Designing a minibinder for the pEK499-p136 HEPN domain-containing protein from unclassified Bradyrhizobium

Target sequence: MTDYAVTVRHFAQRTRKNLEKIEELSKLKPNEYFEVTQLIISAIGLLMFPQQEFFDDIPKKSLAELKKDGWPIPSFEHGQERTQNLRDLVKNMRNSFAHFNIDFASDKGAIKGVYLWNRSRETEPPNWVCYLSISDLREIFGKFARLIEKKSQGCYSEIVINQVRSEIRRALRG

Starting binder: NLSDEDIEELKKLLPELEEELEKEGPDFYSILIKAFITYVRLANAEKDPEKKEAIFFKGLEVANEKLIKYNESQ

A model of the two together, with the target as the first chain:
Amino acid sequence: MTDYAVTVRHFAQRTRKNLEKIEELSKLKPNEYFEVTQLIISAIGLLMFPQQEFFDDIPKKSLAELKKDGWPIPSFEHGQERTQNLRDLVKNMRNSFAHFNIDFASDKGAIKGVYLWNRSRETEPPNWVCYLSISDLREIFGKFARLIEKKSQGCYSEIVINQVRSEIRRALRG
Amino acid sequence: NLSDEDIEELKKLLPELEEELEKEGPDFYSILIKAFITYVRLANAEKDPEKKEAIFFKGLEVANEKLIKYNESQ
């Protein structure tokens, strides 16, 4: 568990740094398909690689609390009642990726966002459908990477965790 | 949790997806995403932590390398 938790934390750190680097490069020479694909790869890693124990400790903050804390809230076509908090949102998004239920939303030849969906059976229509703009995706997974970093430290004392966080913040400023 | 049958289907799917990636066709980005999901699901099915990490980071390496190569070729 400790080795796995360290691996998950290091992946989250590397993913956040990669997203920052790509954002810098995008300002100089934007490539919407490249950036969106890299963002989706990062999201898949963050949502699907951590084992169930990390998922079980995700806060059950309501969508209203998340919005107050600066999280973007997805636009729901169906299933908002199935998504009452962050843990529900993460669970539903993870399930969508695991079943390849991702559609790109394009406008004027550029990807503007993604639709994610779920269904209870292949023969039934989707009962959970949401839309996330590219900006929403970036912000959600940046914040989620932070949560994974904090959670992966749950096997260490609070003093050690706080010292590691301080070192990470210092390194990121440099 | 994946069944043994699900794991075997993913193991068969992965080389098919990688073969399609080499064609660099119009569905390249979608296929790349599916390939990475497949790598992650196979990593999660692995019980040995060292092998689990190896599969996951292999998938990430493959995805990044092919994405960069494809973007440069366009």
């Amino acid at each position: 568990m400790t080795d796995y938790a360290v691996t998950v934390r290091h992946f989250a750190q590397r993913t956040r740094k990669n997203l920052e680097k790509i954002e810098e490069l995008s300002k100089l020479k934007p490539n919407e398909y490249f950036e969106v694909t890299q963002l989706i790869i990062s999201a898949i890693g963050l949502l699907m690689f951590p084992q169930q124990e990390f998922f079980d400790d995700i806060p059950k903050k309501s969508l209203a609390e998340l919005k107050k804390d600066g999280w973007p809230i997805p636009s729901f076509e169906h299933g908002q009642e199935r998504t009452q908090n962050l843990r529900d949102l993460v669970k539903n998004m993870r399930n969508s990726f695991a079943h390849f239920n991702i559609d790109f939303a394009s406008d004027k030849g550029a990807i503007k966002g993604v639709y994610l969906w779920n269904r209870s059976r292949e023969t039934e229509p989707p009962n959970w459908v949401c839309y996330l703009s590219i900006s929403d995706l970036r912000e959600i997974f940046g914040k989620f990477a932070r949560l994974i970093e904090k959670k992966s430290q749950g096997c260490y004392s609070e003093i050690v965790i706080n010292q590691v966080r301080s070192e990470i913040r210092r390194a990121l400023r440099g | 949790n994946l069944s043994d049958e699900d794991i075997e289907e993913l193991k068969k799917l992965l080389p098919e997806l990688e073969e399609e990636l080499e064609k660099e066709g119009p569905d390249f980005y979608s296929i790349l995403i599916k390939a990475f999901i497949t790598y992650v699901r196979l990593a999660n099915a692995e019980k040995d932590p060292e092998k689990k990490e190896a599969i996951f980071f292999k998938g990430l390496e493959v995805a990044n390398e092919k994405l960069i190569k494809y973007n440069e070729s366009q």

Every structure and every effect on binding described here comes from computation, not experiment.

1. Q: What does L60W+E61D do to the starting binder, our first parent?

A: It comes out ahead in the prediction and becomes the parent. On binder helix 3, L60 meets only target F11, while W60 also reaches I41 and S42. D61 just grazes target R14. The broad indole ring probably covers more surface, though neither swap is tested alone.

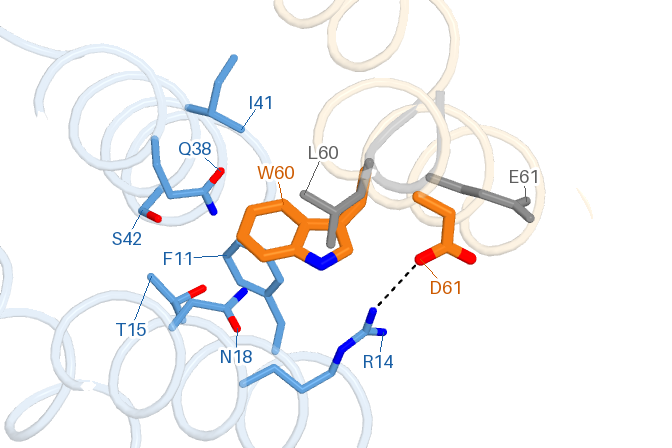
L60W+E61D near target F11, R14, I41 and S42, with old side chains gray, new ones orange and target residues blue. These views use one predicted model apiece and draw its polar contacts as dashes; the text goes by what most predictions agree on, which may be fewer bonds.

2. Q: How does Y29E+I33E+N64Y compare with the parent?

A: Predicted affinity is far lower, and the candidate has no reliable pose. In the parent, helix 2 rests Y29 against target Y33 and T37, and I33 against T37, I40 and F104, while N64 on helix 3 hydrogen-bonds to target Q38. Charged glutamates plausibly suit this largely nonpolar patch poorly.

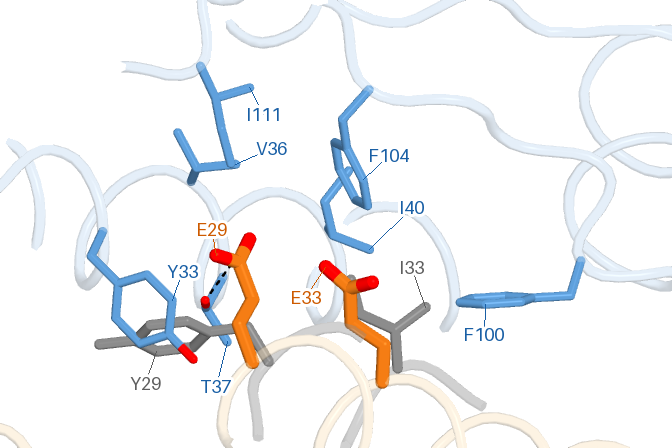
I33E and Y29E beside target Y33, T37, I40 and F104.

3. Q: What happens with Y29G+F56Y+A63V?

A: The result is a large predicted loss. G29 trades the ring's packing for a backbone hydrogen bond to target Y33. On helix 3, Y56 keeps phenylalanine's contacts with target F11, G45 and F49, and V63 gains packing against I41. The missing ring at 29 or the hydroxyl in the nonpolar site at 56 could be responsible.

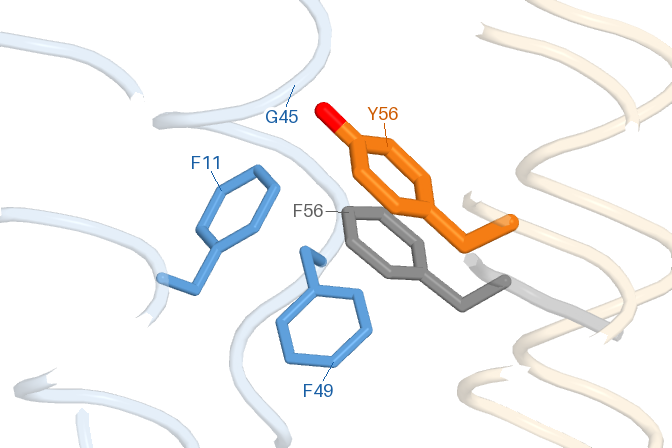
F56Y among target F11, G45 and F49.

4. Q: What is the effect of F56H+F57N?

A: This pair is computed to be strongly unfavorable, and no dependable pose emerges. The parent's adjacent phenylalanines cover target F11, G45, F49 and T7. Smaller, polar side chains probably cannot bury that surface as well.

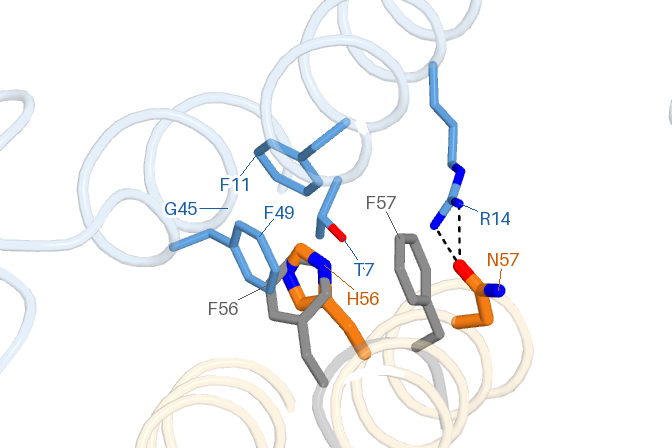
F56H+F57N with target T7, F11, G45 and F49.

5. Q: How does Y29F+R41F+L67M fare?

A: It falls far behind in the prediction, and the binder shifts. Binder R41, on helix 2, hydrogen-bonds to the backbone of target A98; F41 cannot, and lies against M48, V160, I161 and V164. F29 exchanges target Y33 for F104, and M67 leaves target F34 and Q38. The new nonpolar contacts apparently do not repay what is lost.

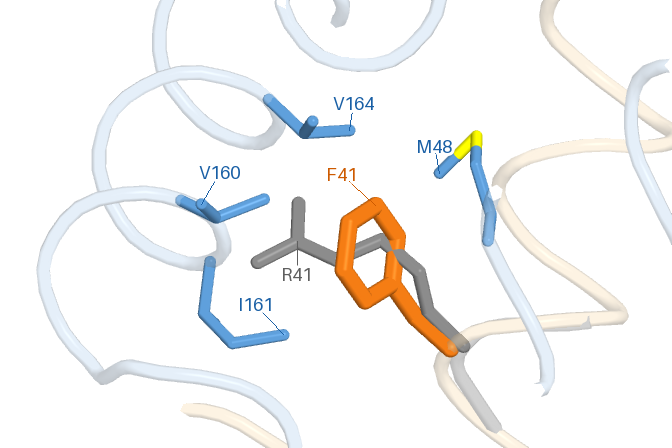
R41F near target M48, V160, I161 and V164, with the old binder overlaid on the new pose.

6. Q: Where does Y29W+E53I+D61A land?

A: Predicted affinity is lower. W29 keeps target T37 but leaves Y33 for I111. On helix 3, I53 replaces a hydrogen bond to target T7 with packing against Y4 and T7, and A61 loses the faint touch on R14. The larger ring at 29 may fit less well, but the swaps cannot be separated.

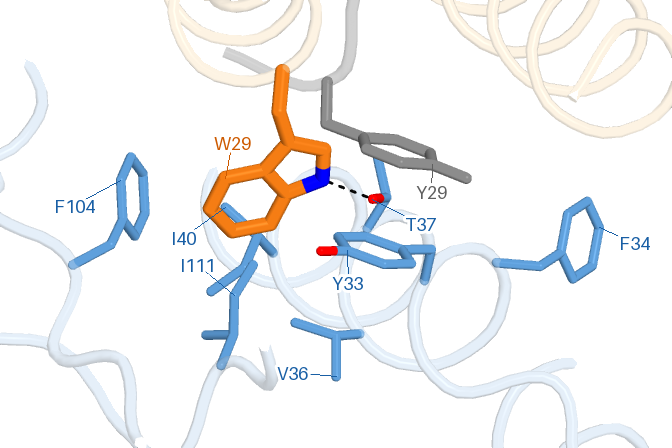
Y29W near target Y33, T37 and I111.

7. Q: What comes of I33N+E53I+A63P?

A: A large predicted loss follows, with no trustworthy pose. N33 puts a polar amide where isoleucine meets target I40 and F104, and I53 removes the hydrogen-bonding group facing target T7. Proline at 63 may also distort helix 3, since it lacks a backbone NH.

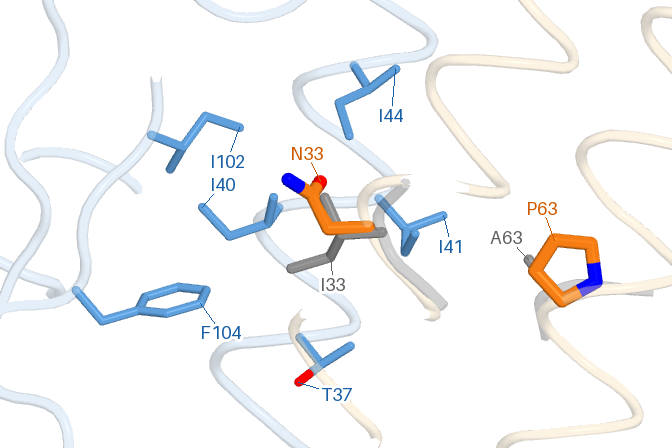
I33N and A63P near target I40, I41 and F104, with the candidate overlaid on the parent's pose.

8. Q: What does E24G+T38V+K52R change?

A: It is computed to be favorable and becomes the parent. On helix 2, T38 only brushes target F100, whereas V38 packs against it, and binder I37 gains target A98. Replacing a hydroxyl with a methyl plausibly suits the aromatic neighbor. R52 on helix 3 lies against target F49 as lysine does, and loop position 24 makes no lasting target contact either way.

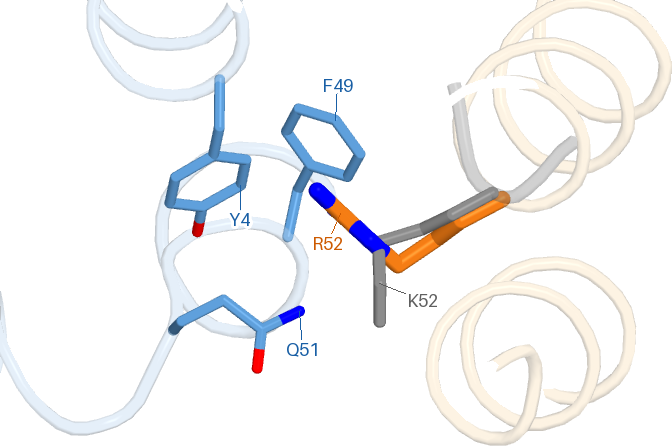
K52R beside target Y4, F49 and Q51.

9. Q: How does the parent respond to I37V+W60Y+L67F?

A: Predicted affinity drops sharply, and the pose moves. The shorter V37 loses target A98. Y60 gives up target F11 and S42, keeping I41 and hydrogen-bonding to N18. F67 retains leucine's partners, target F34, T37 and Q38. Reduced coverage at 37 and 60 is a possible cause.

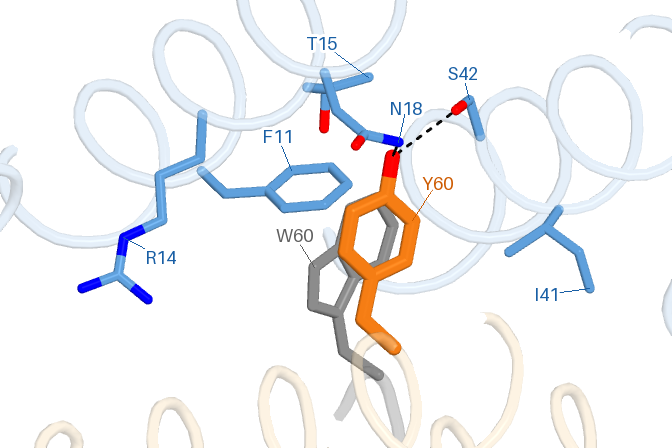
W60Y with target F11, N18, I41 and S42.

10. Q: What follows from F56L+N64S+L67K?

A: The candidate finishes far behind in the prediction. L56 loses target G45, a spot where the lack of a side chain leaves room for a ring. S64, like N64 in this parent, scarcely reaches target Q38. K67 hydrogen-bonds to Q38, and binder D61 forms a salt bridge with target R14, yet these polar additions do not offset the loss.

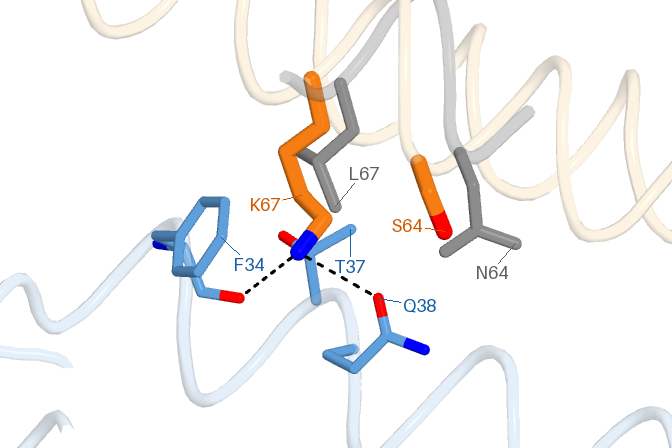
L67K and N64S beside target F34, T37 and Q38.

11. Q: What is the outcome of K34H+R52A+F56L?

A: It is computed to be highly unfavorable, and the binder repositions. H34 on helix 2 loses lysine's packing against target F100, while A52 still meets target F49. L56 keeps only F49, losing F11 and G45. Both candidates with L56 suggest that leucine underfills this site, though each carries other swaps.

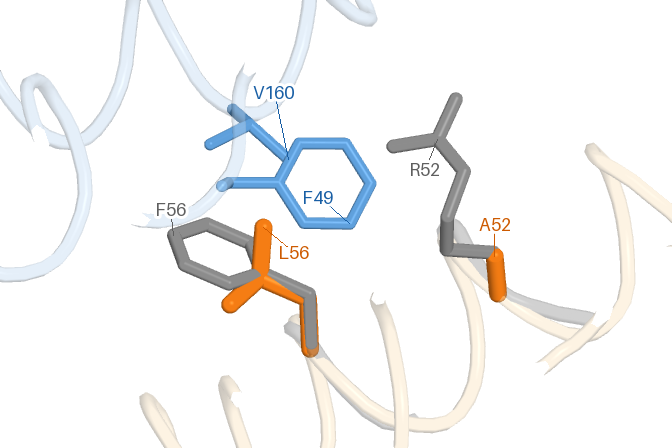
F56L and R52A near target F49 and V160, with the old binder overlaid on the new pose.

12. Q: How does Y29N+I37T measure up?

A: It brings a predicted loss. N29 hydrogen-bonds to target T37 but no longer covers Y33. Binder T37 keeps target M48, A98 and F100 but loses I44. Both side chains are smaller and more polar, so they probably bury less nonpolar surface.

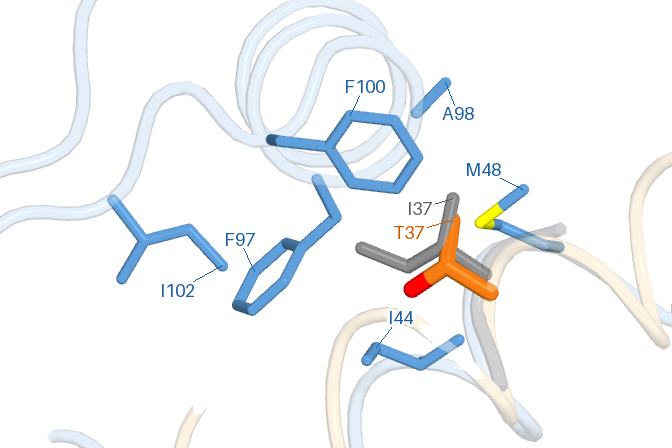
I37T among target I44, M48, A98 and F100.

13. Q: What does E53S+N64Q+I68T do?

A: This candidate yields a predicted gain and becomes the parent. The longer Q64 hydrogen-bonds to target Q38. S53 gives up the hydrogen bond to target T7, and T68 loosens its contact with target F34, so neither interaction looks essential. Binder P49 now meets target Y4, and binder F57 meets target F49, perhaps because serine leaves more room.

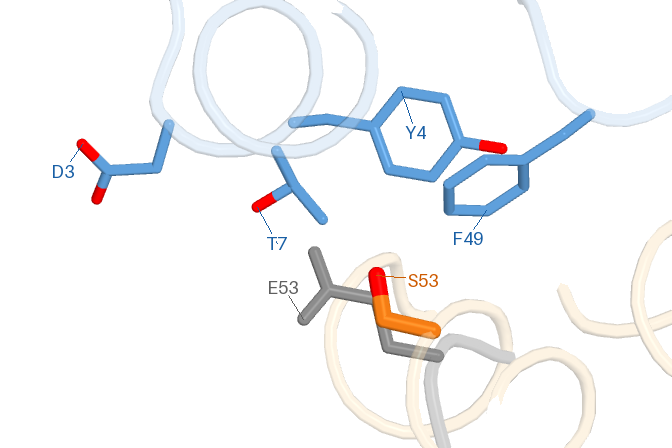
E53S near target Y4, T7 and F49.

14. Q: What happens under I37V+Q64D?

A: Predicted affinity is much lower. D64 is shorter, charged and unable to donate a hydrogen bond, and the link to target Q38 disappears. V37 keeps isoleucine's partners and adds target M48, but the contacts from binder P49 to target Y4 and binder F57 to target F49 are lost. These changes only partly explain so large a drop.

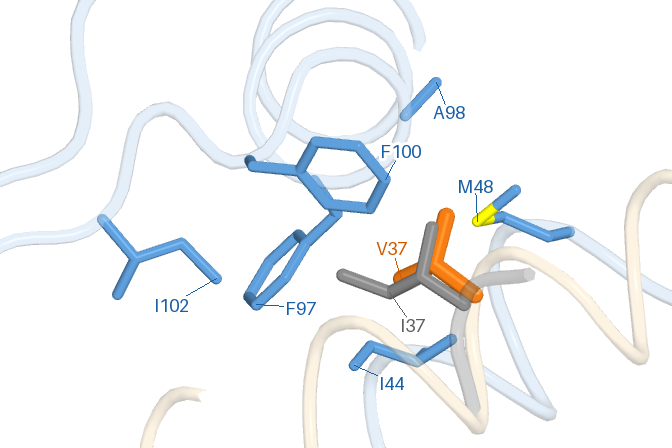
I37V among target I44, M48, A98 and F100.

15. Q: How does Y29H+S53I+W60V perform?

A: The prediction puts it far behind. H29 keeps target Y33 and T37 and adds a hydrogen bond to T37, while I53 packs against target T7. V60 only skims target F11 and R14, losing I41 and S42. Removing the large ring at 60 is the likeliest cause.

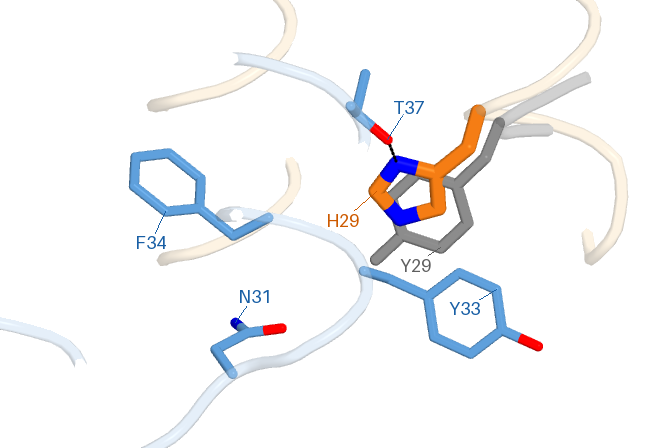
Y29H beside target Y33, F34 and T37.

16. Q: What results from R52Q+F57Q?

A: It comes out behind in the prediction. In this parent R52 lies against target Y4, whereas Q52 meets F49. Q57 makes no steady contact, forfeiting phenylalanine's packing on target T7, F11 and F49, which probably accounts for much of the loss.

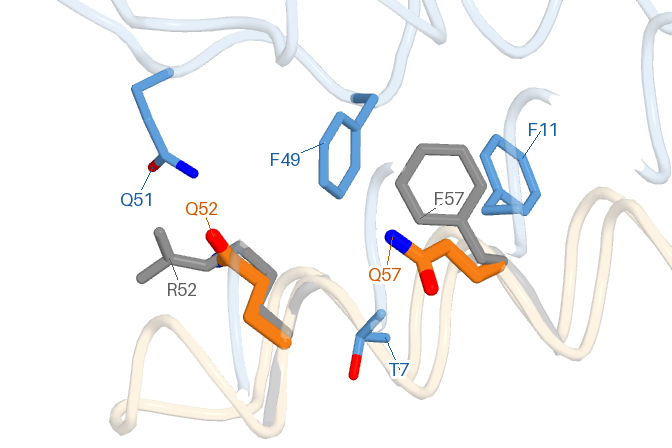
F57Q and R52Q near target T7, F11 and F49, with the old binder overlaid on the new pose.

The best design is candidate 13, which carries E24G+T38V+K52R+E53S+L60W+E61D+N64Q+I68T. It is far ahead of the start in the prediction, and its interface is modelled with confidence.

Final binder: NLSDEDIEELKKLLPELEEELEKGGPDFYSILIKAFIVYVRLANAEKDPEKRSAIFFKGWDVAQEKLTKYNESQ

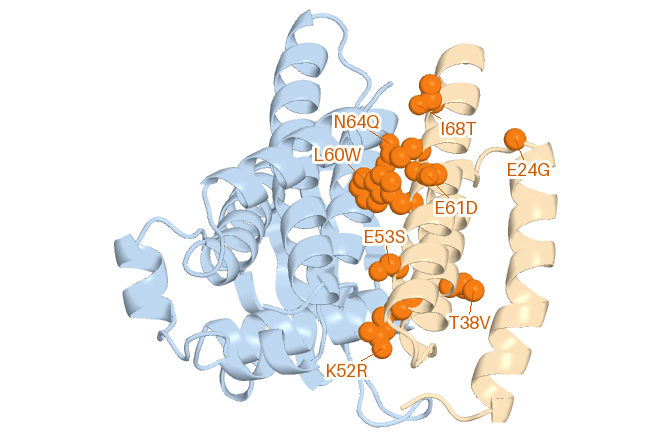
The final complex, with the target pale blue, the binder pale orange and the swapped side chains as orange spheres.

The predictions favor a mostly nonpolar face across binder helices 2 and 3, although every swap is tested in combination, so individual preferences are inferences. On helix 2, they favor Y29 against target Y33 and T37, I33 against I40 and F104, and I37 against I44, A98 and F100. Binder K34 and V38 also cover target F100, and the unchanged F36 and V40 meet target I41, I44 and M48. On helix 3, they favor aromatic F56 and F57 around target F11 and F49, bulky W60 across F11, I41 and S42, and L67 against F34, T37 and Q38, with room for a small serine at 53.

Polar side chains are favored where they reach a partner: binder R41 and N44 to the backbones of target A98 and M48, Q64 to target Q38, and N71 to target N31. The predictions argue against charged or polar groups at binder 33, smaller side chains at 37, 56, 57 and 60, replacing Y29, proline in the middle of helix 3, and trading nonpolar packing for an extra hydrogen bond.